# Designing a nanobody against thymidine kinase

The target is thymidine kinase from Eubacteriales, possibly a single domain of it.

Target sequence: MKSMSYYMVTVLCGHVGSGKTIEITRYFKDCDILSAYNSARTMPRSKKNPTCVKQVKEISMEEYLLGKQLEKTNLYLNTYKHA

Starting nanobody, numbered sequentially along the chain: QVQLQESGGGLVQPGGSLRLSCAASGDISRFAFAGWYRQSPGKQRELVATIFGPGDTYHVYSVKGRFTISRENAKNAWYLQMNSLKPEDTGVYYCHAQDADFRNSWGQGTQVTVSS

The predicted pose of the binder on its target:
Amino acid sequence: MKSMSYYMVTVLCGHVGSGKTIEITRYFKDCDILSAYNSARTMPRSKKNPTCVKQVKEISMEEYLLGKQLEKTNLYLNTYKHA
Amino acid sequence: QVQLQESGGGLVQPGGSLRLSCAASGDISRFAFAGWYRQSPGKQRELVATIFGPGDTYHVYSVKGRFTISRENAKNAWYLQMNSLKPEDTGVYYCHAQDADFRNSWGQGTQVTVSS
Repeated sequence: MKSMSYYMVTVLCGHVGSGKTIEITRYFKDCDILSAYNSARTMPRSKKNPTCVKQVKEISMEEYLLGKQLEKTNLYLNTYKHA
Repeated sequence: QVQLQESGGGLVQPGGSLRLSCAASGDISRFAFAGWYRQSPGKQRELVATIFGPGDTYHVYSVKGRFTISRENAKNAWYLQMNSLKPEDTGVYYCHAQDADFRNSWGQGTQVTVSS
């Protein structure tokens, strides 16, 4: 029986006052899905509304590992430092 | 604060079905997510299923394929269809929701008992 779960969460973010919106995807493991969801939507520039999370789903370990590599090269994530 | 009320619990034999309903006193389209938890005596409350604002659903592994969460925004309600019930599903089921500002709402709980 599998004991570890992996998730991806895509959040709508924007720069204050810019009018631009970007999608930021984060990847989580070894946690419950609601914790992953809330961690993603507490990012400093996430939109503050019930639909700011565009997608949440359980993913495979392979997808998680690839996603964590993508996070490391994502300029938005590395520029803003996570709150 | 939005108030939540569960209904549909009861006593059922193994293999049976129940449908739980959660009625909300306000507009559920404002919730970031809504779902169901359960608690067996002496254990911590555990997540069972969640429906998120965009409509994505999640079910914990132990109920996947047997339980289905659904939502009716027009009726300010969400549901848990529970099929192929097992004795280990016995517990108090709570509906729960969290809004965009991280405020939590909980129902009072409804008992589900699965026994021969």

All structures and binding changes here come from a computational model that assesses predicted interfaces; none is measured.

## Across the binder's CDR loops

Is binding diminished by Ala32Trp, in the binder's CDR1?

Prediction: Yes, diminished. The backbone of Ala32 hydrogen-bonds to target Tyr37. With tryptophan, the model cannot place the binder reliably, perhaps because the large ring lacks room in this setting. The starting design remains the incumbent, the best so far.

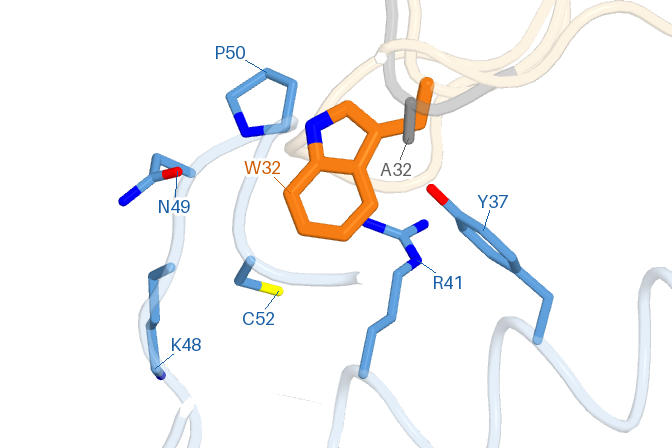
Ala32Trp near target Tyr37, Arg41 and Pro50, with the old side chain gray, the new one orange and target residues blue. Only one of the repeated predictions is pictured each time, with dashes for its possible hydrogen bonds; the description keeps to bonds found in a majority of the models.

How does Asp56His, in CDR2, change binding?

Prediction: It leaves binding about as is. Asp56 rests against target Val56 and hydrogen-bonds to its backbone. Histidine bonds to the backbone of target Lys54 instead, while binder Pro54 gains contact with target Thr51. The trade seems even, and aspartate stays.

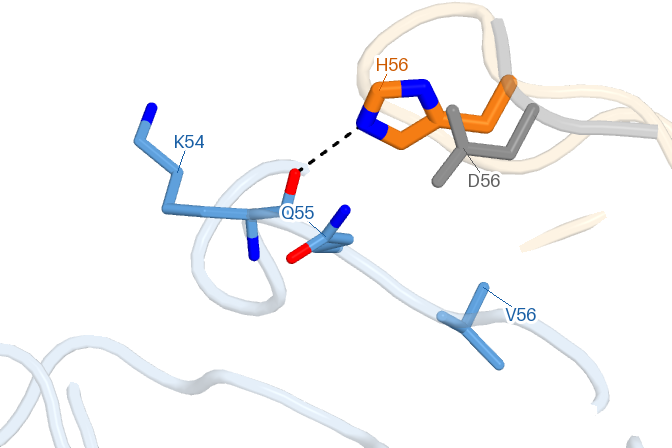
Asp56His beside target Lys54, Gln55 and Val56.

True or false: does Gln98Tyr, in CDR3, strengthen binding?

Prediction: False; binding gets weaker. The glutamine amide hydrogen-bonds to target Asn38 and Arg41. The bulkier, stiffer tyrosine yields no dependable pose and may fit poorly in this incumbent.

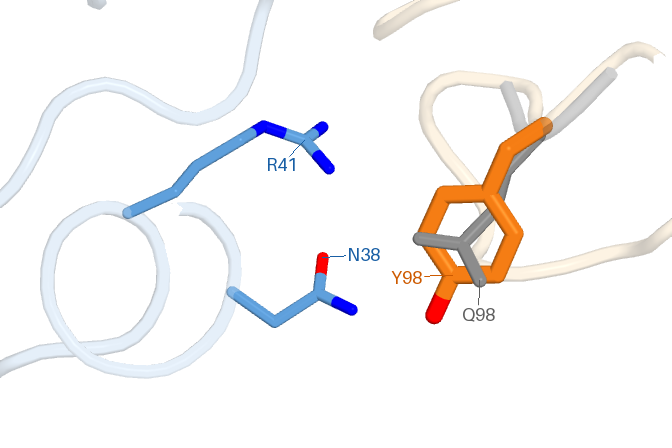
Gln98Tyr beside target Asn38 and Arg41.

## The CDR2 face and neighboring CDR1

What's the binding verdict on Tyr58Met, in CDR2?

Prediction: Unfavorable, with weaker binding. Tyr58 lies against Ile33 on a target helix. Methionine keeps that contact, and binder Pro54 reaches target Val53, but a flexible chain may cover Ile33 less well than a flat ring.

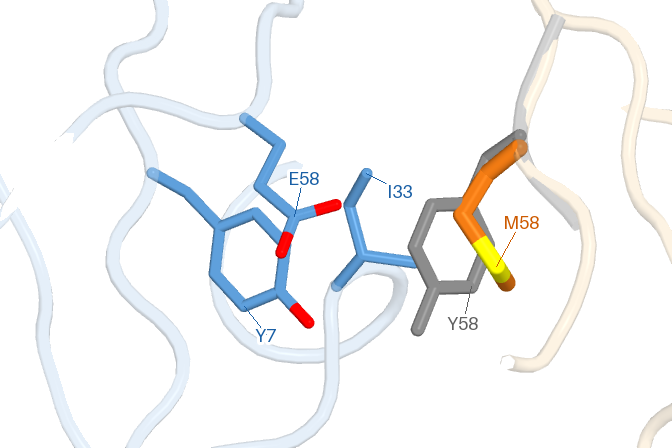
Tyr58Met near target Tyr7, Ile33 and Glu58.

Is Tyr58Pro affinity-enhancing, affinity-reducing or affinity-neutral?

Prediction: Affinity-reducing. The ring that met target Ile33 is gone, and the binder's placement becomes uncertain. Proline also restricts the backbone, which may add to the cost.

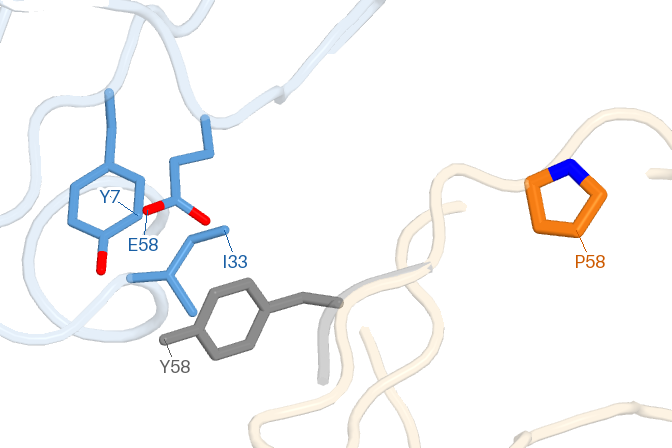
Tyr58Pro, laid onto the earlier pose, near target Tyr7, Ile33 and Glu58.

Does Phe31Trp, in CDR1, weaken or strengthen binding?

Prediction: Neither; it's steady. Both rings only graze target Pro50, so the extra bulk apparently has little to act on. Phenylalanine stays.

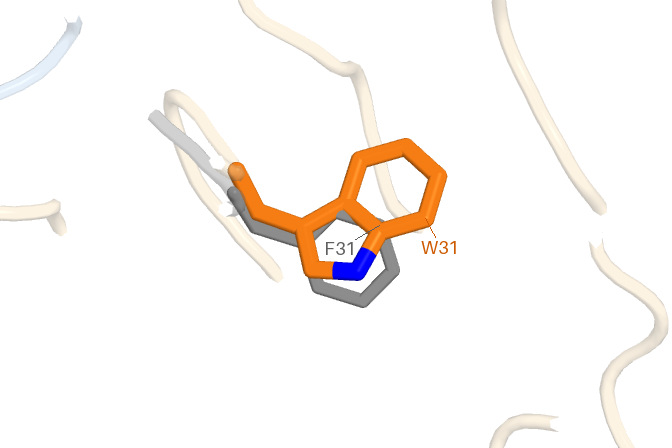
Phe31Trp, with no target residue close enough to be drawn.

Is binding diminished in the Asp56Asn variant, in CDR2?

Prediction: No, it is essentially undiminished. Asparagine gives up the hydrogen bond to target Val56 and merely brushes that residue and target Lys54, while binder Pro54 picks up target Thr51. As with histidine, neither the charge nor the original bond seems essential. Aspartate stays.

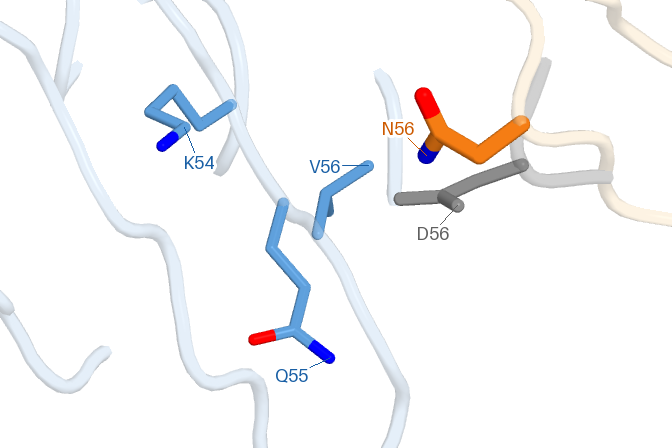
Asp56Asn beside target Lys54, Gln55 and Val56.

What does Phe52Tyr, in CDR2, do to binding?

Prediction: It erodes binding severely. Phe52 nestles among target Ile33, Leu34, Tyr37 and Val56, and with tyrosine no convincing complex emerges. This hydrophobic patch probably demands a close fit, with little room for a polar hydroxyl.

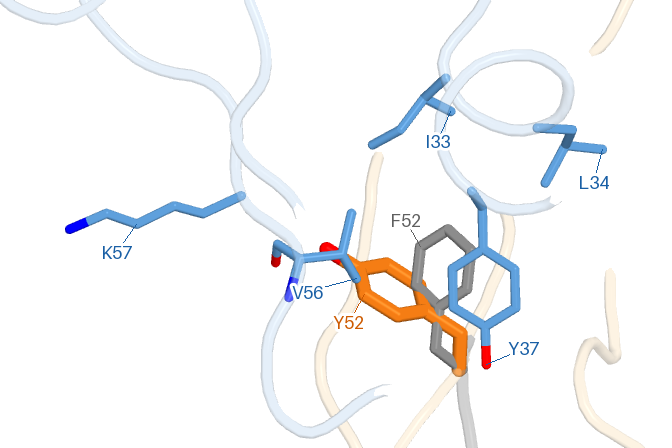
Phe52Tyr, laid onto the earlier pose, among target Ile33, Leu34, Tyr37 and Val56.

True or false: does Tyr58Asn, in CDR2, strengthen binding?

Prediction: False; binding gets weaker. The model settles on no reliable arrangement. A short polar amide is presumably a poor substitute for a ring against target Ile33.

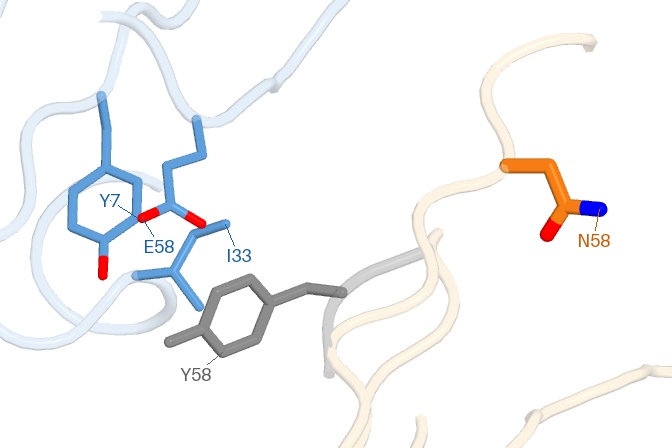
Tyr58Asn, laid onto the earlier pose, near target Tyr7, Ile33 and Glu58.

## Around target Pro50, Ile33 and Tyr37

What's the binding verdict on Arg30Ser, in CDR1?

Prediction: Favorable, with stronger binding. Arginine hardly reaches target Pro50, whereas serine sits against it. Binder Pro54 gains target Val53, and binder Ala100 loses target Asn49. A small, uncharged side chain may let the loop approach more closely. Arg30Ser is carried forward in the new incumbent.

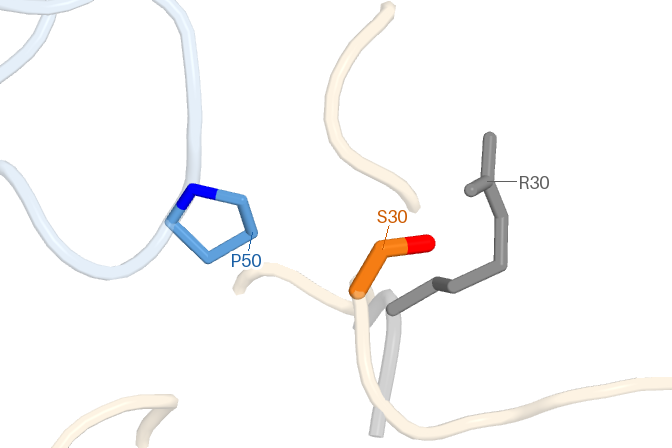
Arg30Ser beside target Pro50.

Is Tyr58Leu, in CDR2, affinity-enhancing, affinity-reducing or affinity-neutral?

Prediction: Affinity-reducing. Leucine keeps target Ile33 and adds target Tyr7, so the contacts alone do not explain the loss. Taken with the other replacements, it suggests that tyrosine's shape or hydroxyl matters beyond simple hydrophobicity.

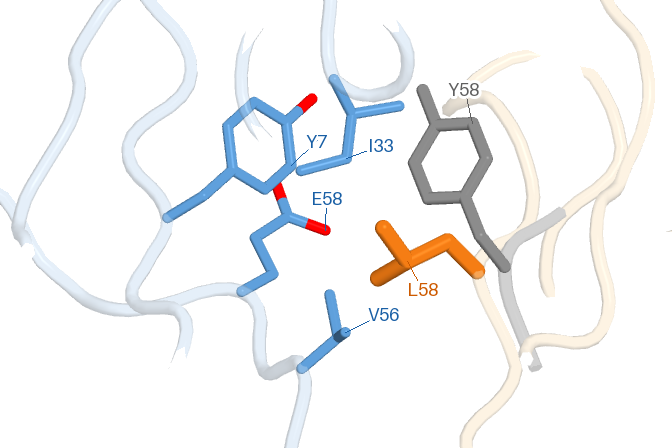
Tyr58Leu near target Tyr7, Ile33, Val56 and Glu58.

With Ser30 in the binder, does Ala32Trp weaken or strengthen binding?

Prediction: It weakens binding greatly. Ala32 now fits against target Tyr37 and Arg41 while keeping its backbone bond to Tyr37. Tryptophan again leaves the pose unresolved, plausibly through crowding in this arrangement.

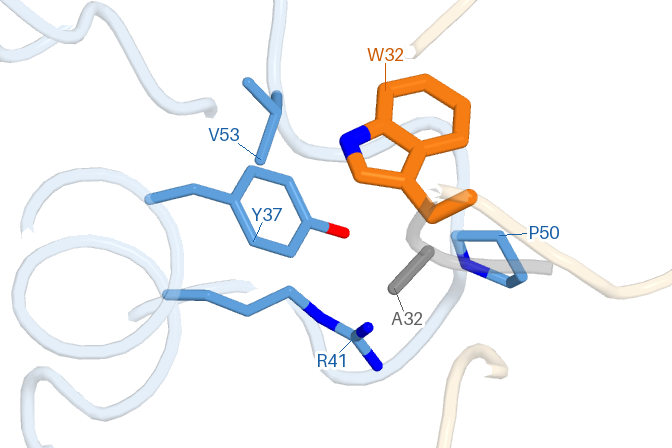
Ala32Trp near target Tyr37, Arg41, Pro50 and Val53.

Is binding diminished by Gly53His, in CDR2?

Prediction: No; it is enhanced. Glycine, with no side chain, only skims target Tyr37. Histidine reaches Pro50 and Thr51 in a short target helix. Covering that surface seems to outweigh the loss of the backbone hydrogen bond from binder Asp99 to target Arg41. Gly53His joins Arg30Ser in the incumbent.

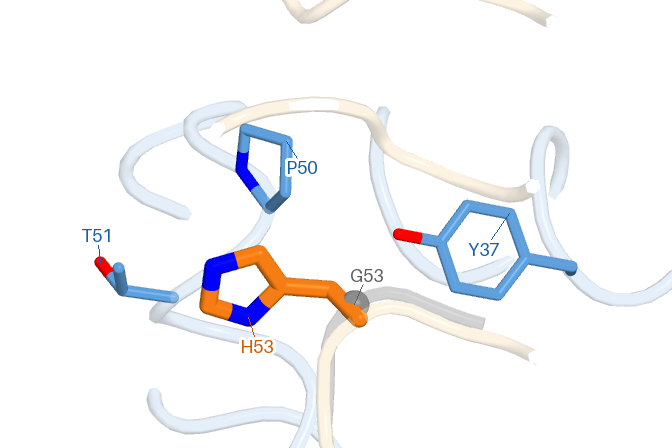
Gly53His near target Tyr37, Pro50 and Thr51.

How does Gln98Tyr, in CDR3, change binding in this incumbent?

Prediction: It leaves binding about as is. Glutamine here hydrogen-bonds only to target Asn38. Tyrosine bonds to both Asn38 and Arg41 and leans on target Tyr37 and Arg41. Binder Leu47 and Phe102 also gain contacts.

However, the backbone bonds from binder Ala32 and Ala100 disappear, as does the contact between binder His53 and target Pro50. Gains and losses appear to cancel, and glutamine stays.

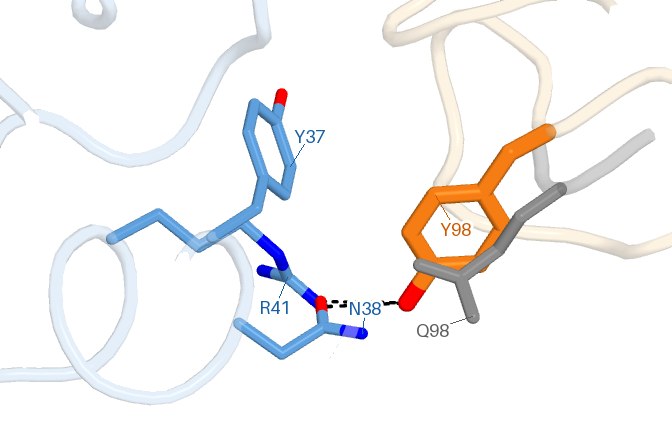
Gln98Tyr beside target Tyr37, Asn38 and Arg41.

## The CDR2 turn and adjacent CDR1

True or false: does Phe52Ile strengthen binding?

Prediction: False; binding gets much weaker. Isoleucine retains target Ile33 and Tyr37 but loses target Leu34 and Val56. Binder Ala32 also loses its hydrogen bond, and binder Thr50 and Pro54 lose contacts. The smaller, branched side chain apparently cannot span the patch as phenylalanine does.

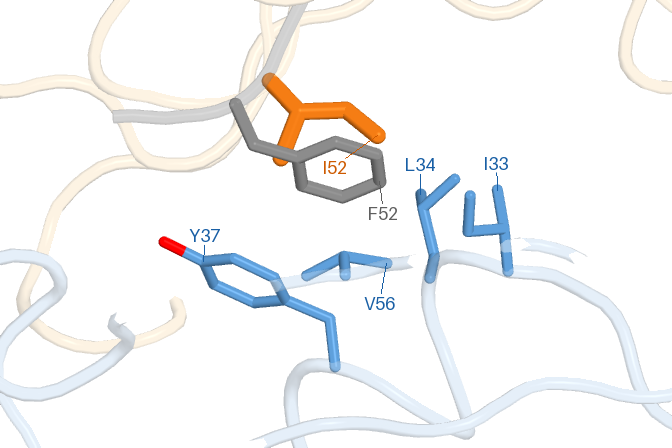
Phe52Ile among target Ile33, Leu34, Tyr37 and Val56.

What's the binding verdict on Pro54Ser, in CDR2?

Prediction: Favorable, with stronger binding. Proline presses on target Val53 and Lys54, while serine only brushes them, and binder Asp56 loses target Gln55. These contacts do not explain the gain; a more flexible turn is one possibility. Pro54Ser is carried forward.

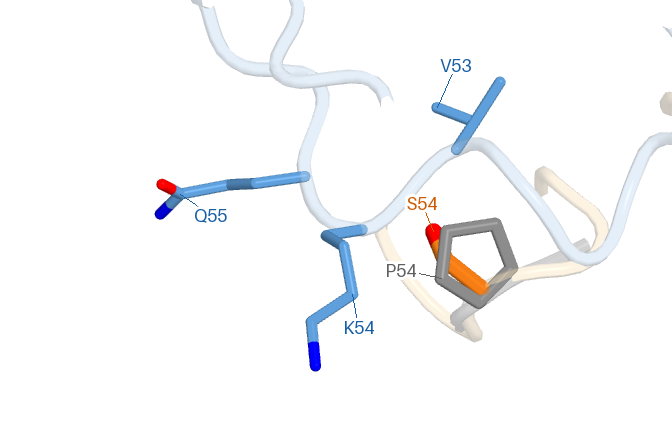
Pro54Ser beside target Val53, Lys54 and Gln55.

With Ser30, His53 and Ser54 in the binder, is Ala32Trp affinity-enhancing, affinity-reducing or affinity-neutral?

Prediction: Affinity-neutral. Alanine contacts target Tyr37 and Pro50. Tryptophan keeps both, along with the backbone bond, and extends to target Arg41, Lys48, Asn49, Pro50's other neighbors Cys52 and Val53. Binder Gln98 and Asp99 regain bonds to Arg41 and binder Leu47 meets target Leu34, while binder Ala100 loses Pro50.

The altered CDR2 may now allow room for the ring, yet the added contacts bring no clear predicted benefit. Alanine stays.

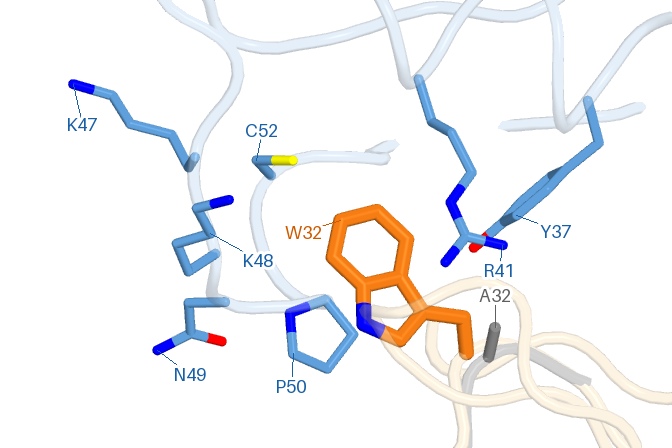
Ala32Trp near target Tyr37, Arg41, Lys48, Asn49, Pro50 and Cys52.

## What the target wants from a binder

The best design carries Arg30Ser, Gly53His and Pro54Ser. It is predicted to bind far better than the start, with moderate confidence in the modelled interface.

Final sequence: QVQLQESGGGLVQPGGSLRLSCAASGDISSFAFAGWYRQSPGKQRELVATIFHSGDTYHVYSVKGRFTISRENAKNAWYLQMNSLKPEDTGVYYCHAQDADFRNSWGQGTQVTVSS

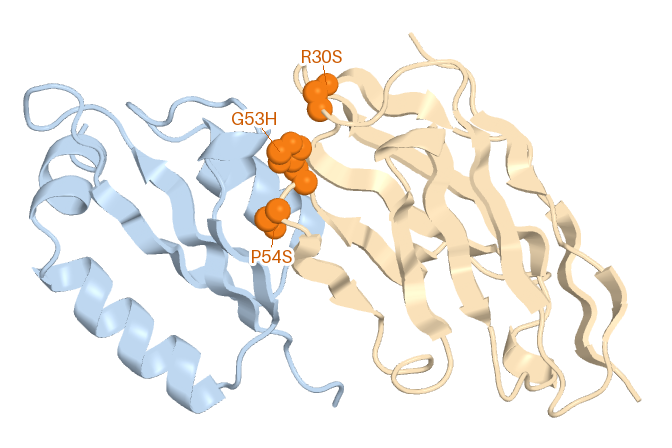
The final complex, with the target pale blue, the binder pale orange and side chains that differ from the start as orange spheres.

The predictions favor aromatic cover for the target's hydrophobic patch: binder Phe52 against Ile33, Leu34, Tyr37 and Val56, and binder Tyr58 against Ile33. Binder Phe33 and Thr50 support this patch but were not varied.

Along the same target helix, binder Ala32 hydrogen-bonds to Tyr37, Gln98 to Asn38 and Ala100 to Arg41, while binder Phe102 covers Asn38, Arg41 and Thr42. In the framework, binder Lys64 forms an untested salt bridge with target Glu58.

Around target Pro50 to Lys54, the predictions favor small, uncharged serines at binder positions 30 and 54 and a histidine ring at 53. Binder positions 31 and 56 tolerate the replacements tried.

They argue against replacing binder Phe52, even with tyrosine, or exchanging Tyr58 for a nonaromatic residue. Tryptophan at binder position 32 and tyrosine at 98 are harmful or neutral depending on their surroundings, so extra contacts alone are a poor reason to add bulk.